Q: The target is a DUF317 domain-containing protein: MTVAPPGPGFSTSVEALRLREWLLGPGQATLVMDQFSADEFHLVVDDRADVHVNSKDGSFYLGWFPSGRPGTDGEGWKIAVTGTAKVRGYQMSFDTETPADVVAAAVARVLETSRRV

The starting antibody Fv, numbered sequentially along each chain, is: VH: QVQLVQSGAEVKKPGSSVKVSCKASGYTFTDSYISWVRQAPGQGLEYLGYILPYYDRANYNEKFKGRVTITADKSTSTAYMELSSLRSEDTAVYYCARSLYTDDDYSVLDVWGQGTMVTVSS VL: DVVMTQSPLSLPVTLGQPASISCRSSQSLEAYEKLAEFNWFQQRPGQSPRRLIYKISNRDSGVPDRFSGSGSGTDFTLKISRVEAEDVGVYYCMQKIFSVITFGQGTKLEIK

In silico complex, binder last:
């Protein structure tokens, strides 16, 4: 008895059992980076090839760690917003497998909350 | 068929403003960003800035910051570039061009509009 | 501030002969890895620019195989193996680093 191979576009039998498809894979980090204007932010690529974006006024940070941030359990992205004398800042992280599309949505929302003083 | 169709030529006086439109068709407008590039007569290409329509976020070349405003209308798939305080050296053809994001790729300035001549003279 | 320098600025060529255009960037693309892009554009007389080569060496759809791109770091080259009459126009290199796009000054290709 022979079993027909899966047709084009099918993969292993495990994938055929899924009832829903989620966006998966790290995607294109440029989707995140293109949100930062060079006149308000600066970017550094370090000797590990990790990427650090800071607002020029020091109030915003984004890190991209494609191989995971040293000393962490697979941190692929970090966003940090500096507080004021009156209100504490905040931070958030995403692992290396988080799609850039998801990170980009978080960045867009954070940037949208900014106000010039 | 992917197209960027721009508004018609404009003649403006110094000190006024111009607003050029760029209507996109044949693809999902919010999967892209729209850049603006100009070319003075007999000169090369000069980058002005871009907009990410999905996030309504524009970024500008520092040289033009304060004079250029780039916007988009997602409901009509149209990007706009407005240049204020016009000078004679702003006489140029203004182009829009798209860059596209996909899950597998990132394509920079792959489709261009036909261009819009803006003439600034007294 | 990135500067893109093309050479030559004027390139008269006999039909059927090869042509070569150089572009040098003041910044290395390799320092930015996936955050950098290098492309070549053609502008025929009276037309909009058209992308020819993307990501250094990939031809766009409909671009003849007589066009090729190469290079790395700061030095990039566009080659046309056999120039045809339809190749007349101005050629621009372009670099995107972070959110900044910069064009070279252009190379005008003419038939002798």
């Amino acid at each position: 008895m022979t079993v027909a191979p899966p047709g084009p576009g099918f993969s292993t039998s495990v994938e055929a059992l899924r009832l829903r498809e989620w966006l998966l894979g790290p995607g294109q980090a440029t989707l995140v980076m293109d949100q930062f204007s060079a006149d308000e932010f600066h970017l550094v690529v370090d000797d590990r090839a990790d990427v650090h974006v800071n607002s020029k006024d020091g109030s915003f940070y984004l890190g991209w760690f494609p191989s995971g941030r040293p000393g962490t359990d697979g941190e692929g992205w970090k966003i940090a917003v500096t507080g004021t004398a009156k209100v504490r800042g905040y931070q958030m992280s995403f692992d290396t497998e988080t799609p850039a599309d998801v990170v980009a949505a978080a960045v867009a929302r954070v940037l949208e909350t900014s106000r010039r003083v | 068929q992917v197209q960027l169709v721009q508004s018609g030529a404009e003649v403006k006086k110094p000190g006024s403003s111009v607003k050029v439109s760029c209507k996109a068709s044949g693809y999902t407008f919010t999967d892209s960003y729209i850049s603006w590039v100009r070319q003075a007569p007999g000169q090369g290409l000069e980058y002005l800035g871009y907009i990410l329509p999905y996030y309504d976020r524009a970024n500008y070349n520092e040289k033009f910051k304060g004079r250029v405003t780039i916007t988009a209308d997602k409901s009509t798939s149209t990007a706009y570039m407005e240049l204020s305080s016009l000078r004679s050296e702003d006489t140029a053809v203004y182009y829009c061009a798209r860059s596209l994001y996909t899950d597998d790729d990132y394509s920079v300035l792959d489709v261009w509009g036909q261009g819009t001549m803006v003439t600034v003279s007294s | 501030d990135v500067v893109m320098t093309q050479s030559p600025l004027s390139l008269p060529v006999t039909l059927g002969q090869p042509a070569s255009i150089s572009c040098r960037s003041s910044q290395s693309l390799e320092a930015y890895e996936k955050l950098a892009e290098f492309n070549w554009f053609q502008q025929r007389p009276g037309q909009s620019p058209r992308r020819l080569i993307y990501k250094i060496s990939n031809r766009d759809s409909g671009v003849p195989d007589r066009f090729s791109g190469s290079g790395s770091g700061t030095d990039f080259t566009l080659k046309i193996s056999r120039v045809e009459a339809e190749d007349v126009g101005v050629y621009y290199c372009m670099q995107k680093i972070f959110s900044v796009i910069t064009f070279g000054q252009g190379t005008k290709l003419e038939i002798k």

A: All structures and binding outcomes here are computational predictions, and none has been measured.

Q: What happens with heavy-chain Y50W and T102V together?

A: The design ranks lower, so the starting sequence remains the current lead. In CDR-H2, Y50 packs against target D34 and hydrogen-bonds to its backbone. Tryptophan, which lacks the hydroxyl, keeps only the packing. In CDR-H3, T102 grazes target Q28, while valine finds no steady partner. Heavy-chain R57 and light-chain S99 also lose hydrogen bonds to the target. These polar losses may explain the drop, but neither edit can be blamed alone.

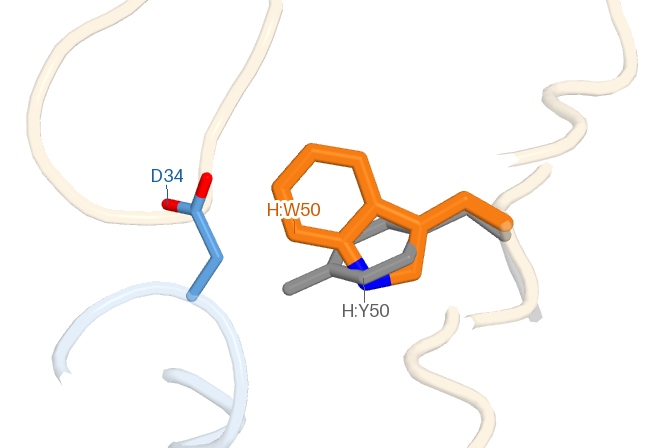
Heavy-chain Y50W beside target D34, with the old side chain gray, the new one orange and the target blue. Here and below, any dashes link polar atoms that lie close in one sampled model; some don't hold up in repeat predictions, and the text doesn't count them.

Q: What about heavy-chain Y54R?

A: This edit is predicted to stabilize the complex and is carried forward. The CDR-H2 tyrosine has no lasting target contact, whereas the long, positive arginine forms a salt bridge with target D101. Heavy-chain Y101 also gains contacts with target L31 and D34, although heavy-chain R57 loses hydrogen bonds. The benefit could come from the new charge pair or from the adjustments that follow removing the tyrosine.

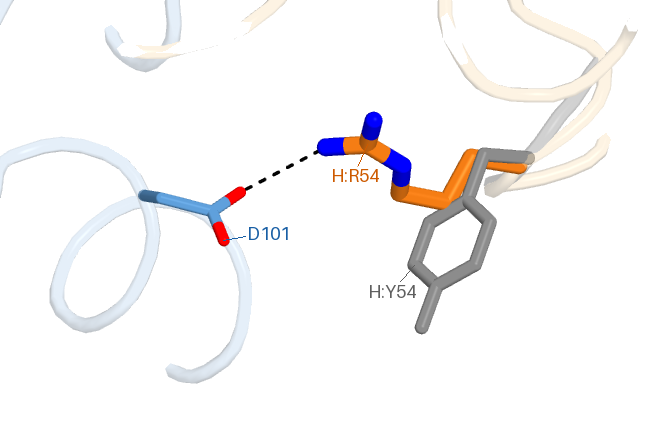
Heavy-chain Y54R with target D101.

Q: And adding heavy-chain Y33S and D103R?

A: The pair ranks higher, and both edits join the current lead. In CDR-H1, serine gives up the tyrosine's marginal contact with target D34. In CDR-H3, D103 contacts target G27, Q28, L31 and D101, while arginine lies against target L23 and has a backbone hydrogen bond with Q28. Heavy-chain Y50, L52 and Y55 all gain packing. Removing an acid beside target D101 plausibly relieves repulsion, and the small serine may let its neighbours settle, but their contributions cannot be separated.

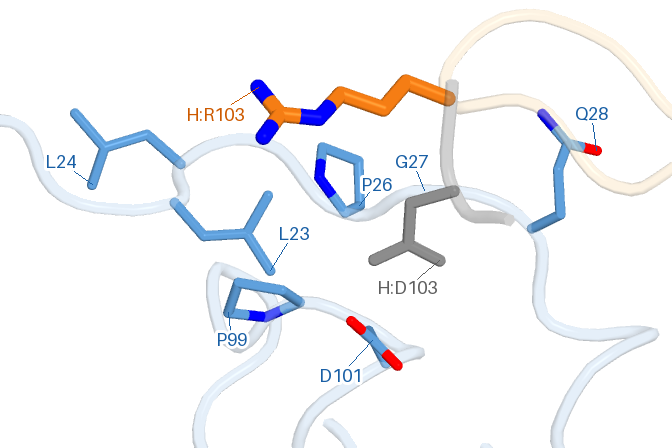
Heavy-chain D103R among target residues including L23, G27, Q28 and D101.

Q: How does light-chain F98A fare?

A: It ranks about the same, so the current lead stands. The CDR-L3 phenylalanine rests on a hydrophobic patch made of target F36, A38, F41 and L43. Alanine only brushes target D34 and L43, and light-chain S99 loses its hydrogen bond to the target A38 backbone. The contacts do not explain why losing the ring costs so little.

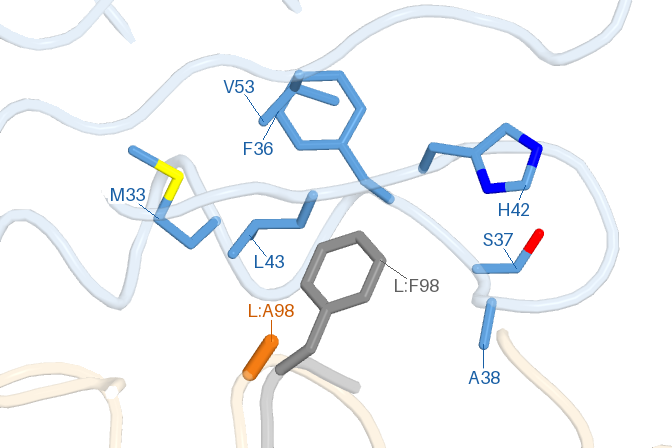
Light-chain F98A with target residues including M33, F36, A38 and L43.

Q: What do heavy-chain Y55I and R103T do?

A: Together they are predicted to destabilize the complex, and neither is kept. In CDR-H2, Y55 spreads across target helix residues L31, Q35, A104, A105 and A108 and hydrogen-bonds to target D101. Isoleucine, smaller and without a hydroxyl, reaches only Q35 and A108. Threonine at heavy-chain 103 retains a backbone hydrogen bond with target Q28 but loses the packing on L23. Reduced surface coverage at either position is a likely cause.

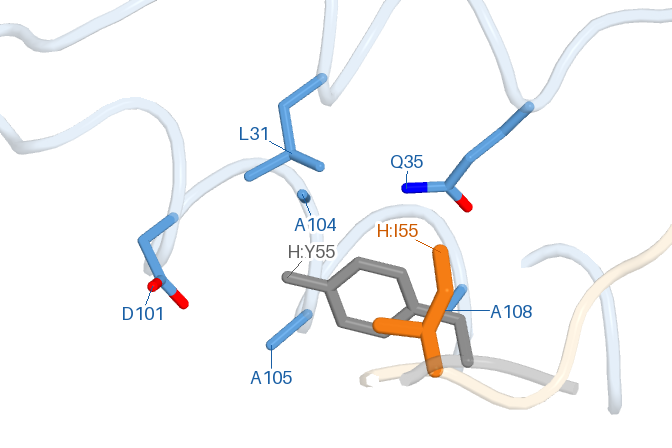
Heavy-chain Y55I with target L31, Q35, D101, A104, A105 and A108.

Q: What about heavy-chain R54L with light-chain L35V?

A: The ranking hardly moves, and the current lead stays. Leucine gives up the salt bridge to target D101. In CDR-L1, L35 packs against target M33, L43 and V51, while the shorter valine only skims that area. Meanwhile, heavy-chain R103 takes over the pairing with target D101, and light-chain K34 settles against target W64. These new contacts may offset the losses.

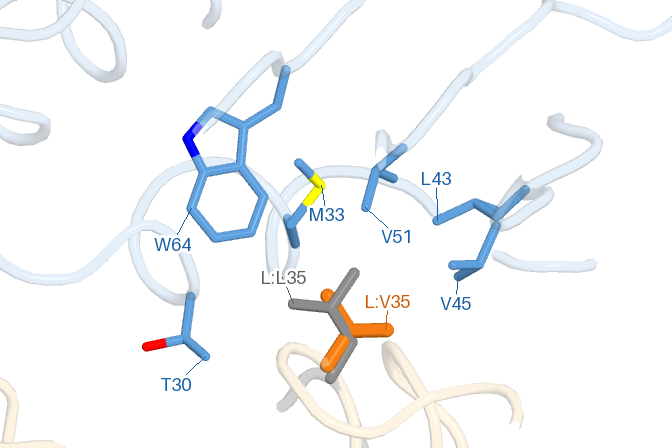
Light-chain L35V with target residues including M33, L43, V51 and W64.

Q: How do heavy-chain Y50K and D105Y compare?

A: This design ranks level with the current lead and is not adopted. Lysine replaces the tyrosine's packing and backbone hydrogen bond at target D34 with a salt bridge. At CDR-H3 position 105, aspartate and tyrosine alike only graze target Q28. One reading is that heavy-chain 50 accepts different polar links to D34, something tryptophan does not supply, though both comparisons include a second edit.

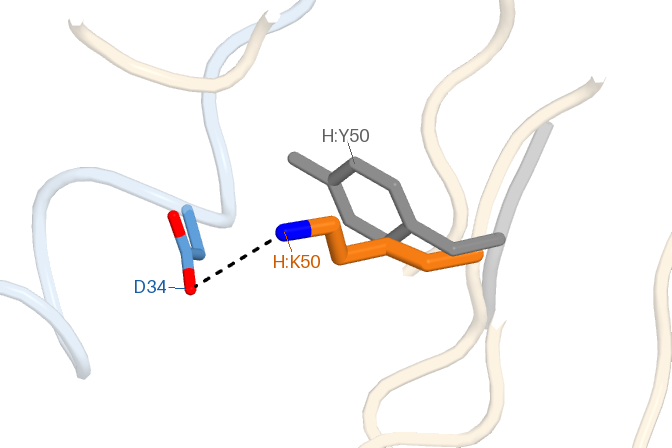
Heavy-chain Y50K beside target D34.

Q: What does heavy-chain V108P do?

A: It ranks higher and becomes part of the current lead. Neither valine nor proline makes steady target contact from this CDR-H3 position, so the effect appears indirect. Heavy-chain T102 and D105 gain backbone hydrogen bonds with target Q28, and heavy-chain R103 now bonds to it backbone to backbone. Heavy-chain Y55 and Y106 lose hydrogen bonds to target D101 and D34, respectively. Proline restricts backbone rotation and may favor a loop shape that fits against Q28.

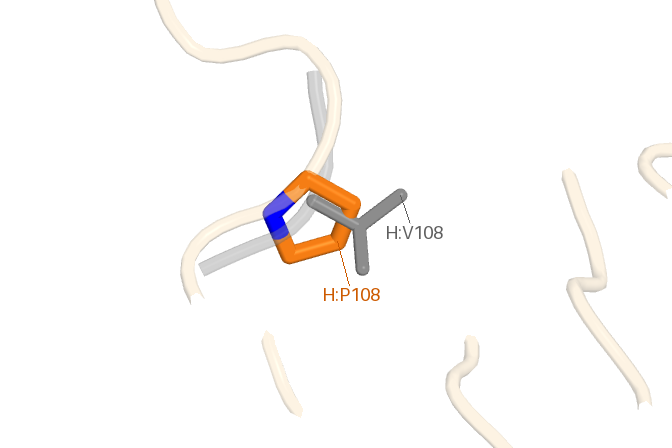
Heavy-chain V108P, with no target residue near enough to draw.

Q: And light-chain A31L?

A: There is no appreciable change in rank, so alanine stays. Both residues make only glancing contact with target V45. The larger hydrophobic side chain apparently finds nothing more to bury itself against at this CDR-L1 position.

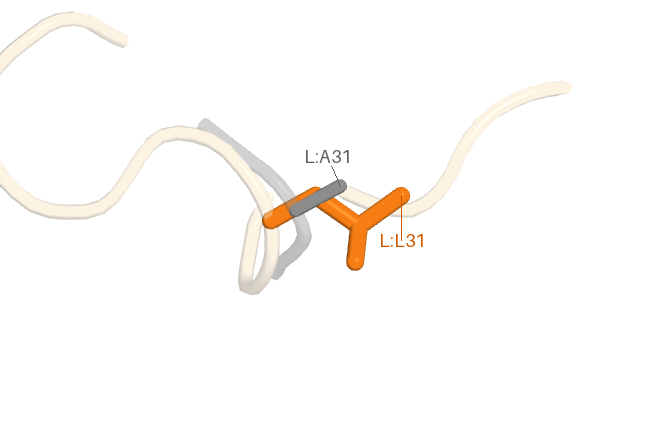
Light-chain A31L, with no target residue close enough to show.

Q: How about heavy-chain D105N?

A: It ranks alongside the current lead and is not carried forward. Asparagine removes the negative charge but preserves the backbone hydrogen bond with target Q28, suggesting that the charge matters little here.

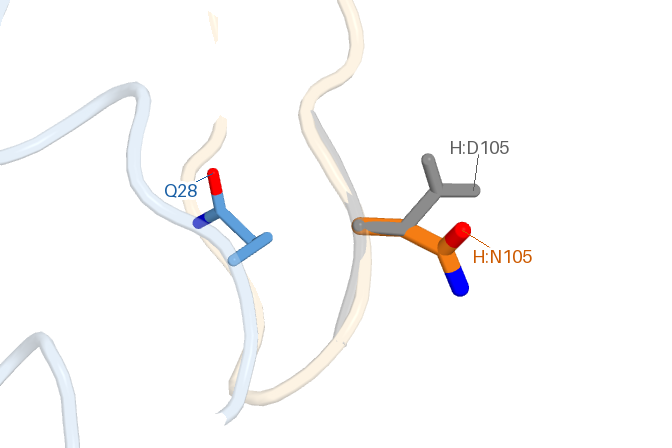
Heavy-chain D105N beside target Q28.

Q: What happens with heavy-chain R54V?

A: Predicted stability is essentially unchanged, and arginine stays. Valine loses the salt bridge to target D101 and makes no steady contact of its own, while heavy-chain Y55 gains a hydrogen bond to the target A105 backbone. With leucine also tolerated in a paired design, the bridge looks dispensable. The earlier gain from Y54R may owe more to removing tyrosine.

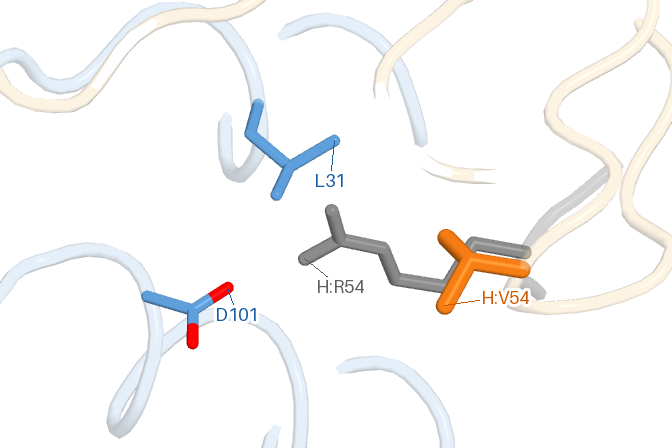
Heavy-chain R54V with target L31 and D101.

Q: What about light-chain K34L?

A: The design is roughly tied with the current lead, which is retained. In CDR-L1, lysine only brushes target W64, while leucine packs against it. A hydrophobic side chain suits that aromatic ring, but the added contact brings no clear predicted benefit.

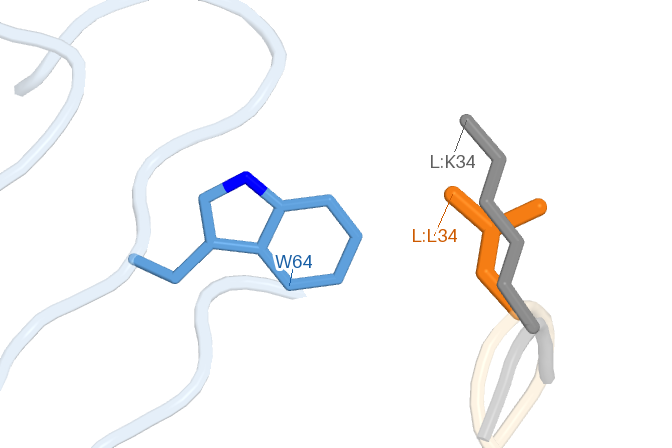
Light-chain K34L beside target W64.

Q: And heavy-chain R57K?

A: This also ranks about the same and is left out. The CDR-H2 arginine lies against target Q35 and L111. The shorter lysine keeps the positive charge and the Q35 contact but loses L111, while light-chain F98 gains packing on target A38. The L111 contact seems replaceable.

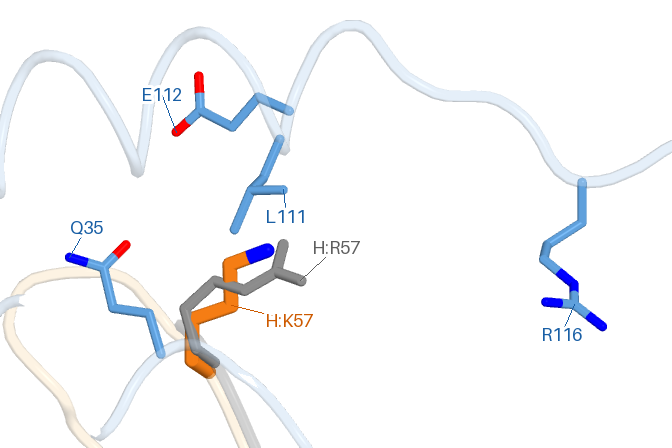
Heavy-chain R57K with target Q35, L111, E112 and R116.

Q: How does light-chain S99E fare?

A: It is predicted to destabilize the complex greatly, so serine stays. In CDR-L3, S99 hydrogen-bonds to the backbone of target F36. With glutamate, the antibody adopts a different pose, and the new side chain lies against target V44 and D46. A longer, negative residue probably cannot fit that close approach to the backbone, especially along a stretch containing acidic target D34 and D39. Size and charge could both contribute.

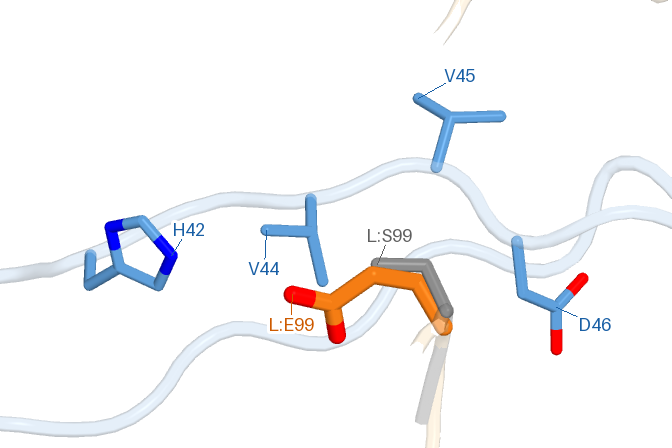
Light-chain S99E with target H42, V44, V45 and D46, the old binder overlaid on the new pose.

Q: What does heavy-chain A58T do?

A: The rank holds steady, and the edit is not kept. This CDR-H2 alanine has no consistent target contact, and threonine just reaches target S37. Heavy-chain N59 gains a hydrogen bond to the target A38 backbone, with no evident net advantage.

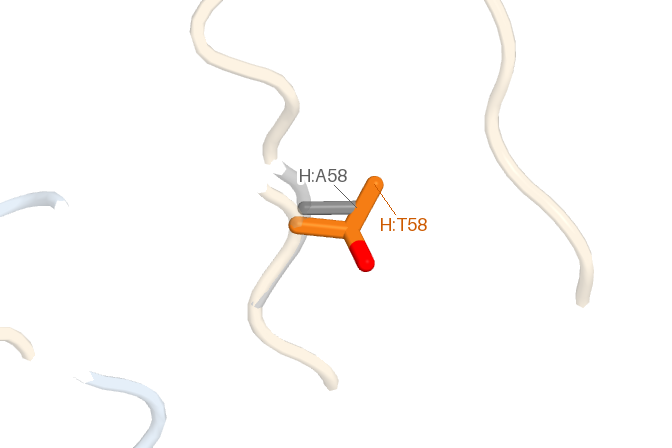
Heavy-chain A58T, with no target residue within drawing range.

Q: How about light-chain E33L?

A: It makes little difference to predicted stability, leaving the current lead in place. The CDR-L1 glutamate skims target A49, whereas leucine packs against that small nonpolar residue. Light-chain F98 gains contact with target A38, but light-chain Y32 loses its packing on target V45, so the changes may cancel.

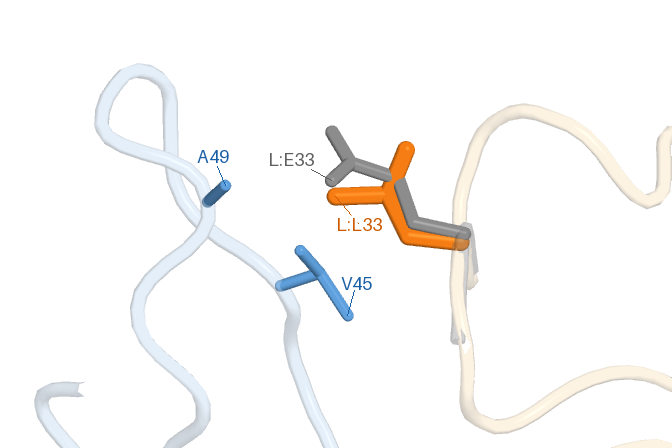
Light-chain E33L with target V45 and A49.

Q: What happens with heavy-chain Y55R and T102L?

A: The design ranks lower, and both edits are dropped. Arginine keeps much of the tyrosine's packing and adds a salt bridge and a backbone hydrogen bond at target D101, but loses target L31. Leucine gives up the threonine's backbone hydrogen bond with target Q28. Heavy-chain R103 and D105 lose their bonds to Q28 too, and R103 leaves target L23. Loosening CDR-H3 may outweigh the new charge pair, although neither edit is isolated.

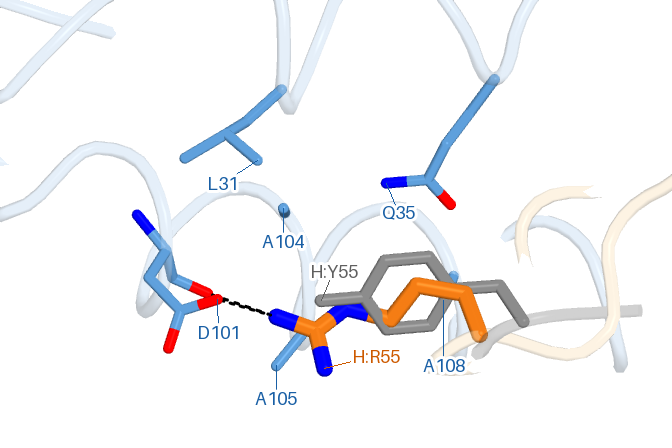
Heavy-chain Y55R with target L31, Q35, D101, A104, A105 and A108.

Q: Which design ranks highest overall?

A: The one carrying heavy-chain Y33S, Y54R, D103R and V108P, with the light chain unchanged. It ranks far higher than the start, and its interface is predicted with confidence. Its sequence is: VH: QVQLVQSGAEVKKPGSSVKVSCKASGYTFTDSSISWVRQAPGQGLEYLGYILPRYDRANYNEKFKGRVTITADKSTSTAYMELSSLRSEDTAVYYCARSLYTRDDYSPLDVWGQGTMVTVSS VL: DVVMTQSPLSLPVTLGQPASISCRSSQSLEAYEKLAEFNWFQQRPGQSPRRLIYKISNRDSGVPDRFSGSGSGTDFTLKISRVEAEDVGVYYCMQKIFSVITFGQGTKLEIK

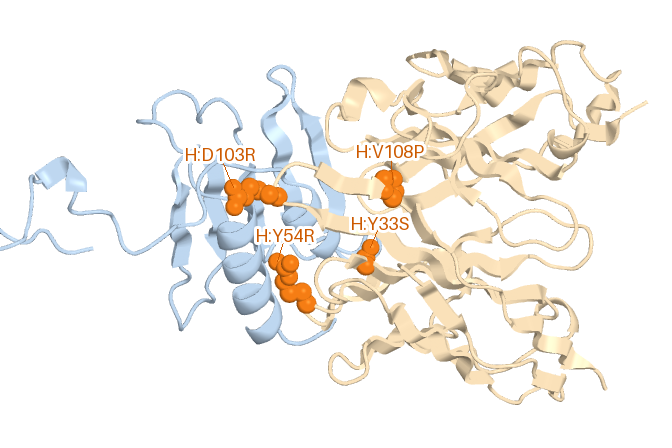
The whole final complex, with the target pale blue, the binder pale orange and the side chains that differ from the start as orange spheres.

Q: What does this target want from a binder?

A: The predictions favor a CDR-H3 shaped to form backbone hydrogen bonds with target Q28 through heavy-chain 102, 103 and 105, apparently helped by proline at 108. They also favor heavy-chain S33 and R103 as a pair. Target D34 is met by hydrogen-bond donors and a positive charge: heavy-chain Y50 and Y101 and light-chain K96. The broad ring of heavy-chain Y55 covers the target helices from L31 to A108, and the small, polar light-chain S99 meets the target F36 backbone.

Light-chain Y32, L35 and F98 cover hydrophobic target surface, though trimming F98 or adding leucines in CDR-L1 changes little. Heavy-chain 54 does better with arginine than tyrosine, yet also accepts valine.

The clearest thing to avoid is glutamate at light-chain 99. The predictions also disfavor heavy-chain Y50W with T102V, Y55I with R103T, and Y55R with T102L. Those paired results argue for keeping tyrosine at heavy-chain 55 and threonine at 102, without establishing which edit causes each drop.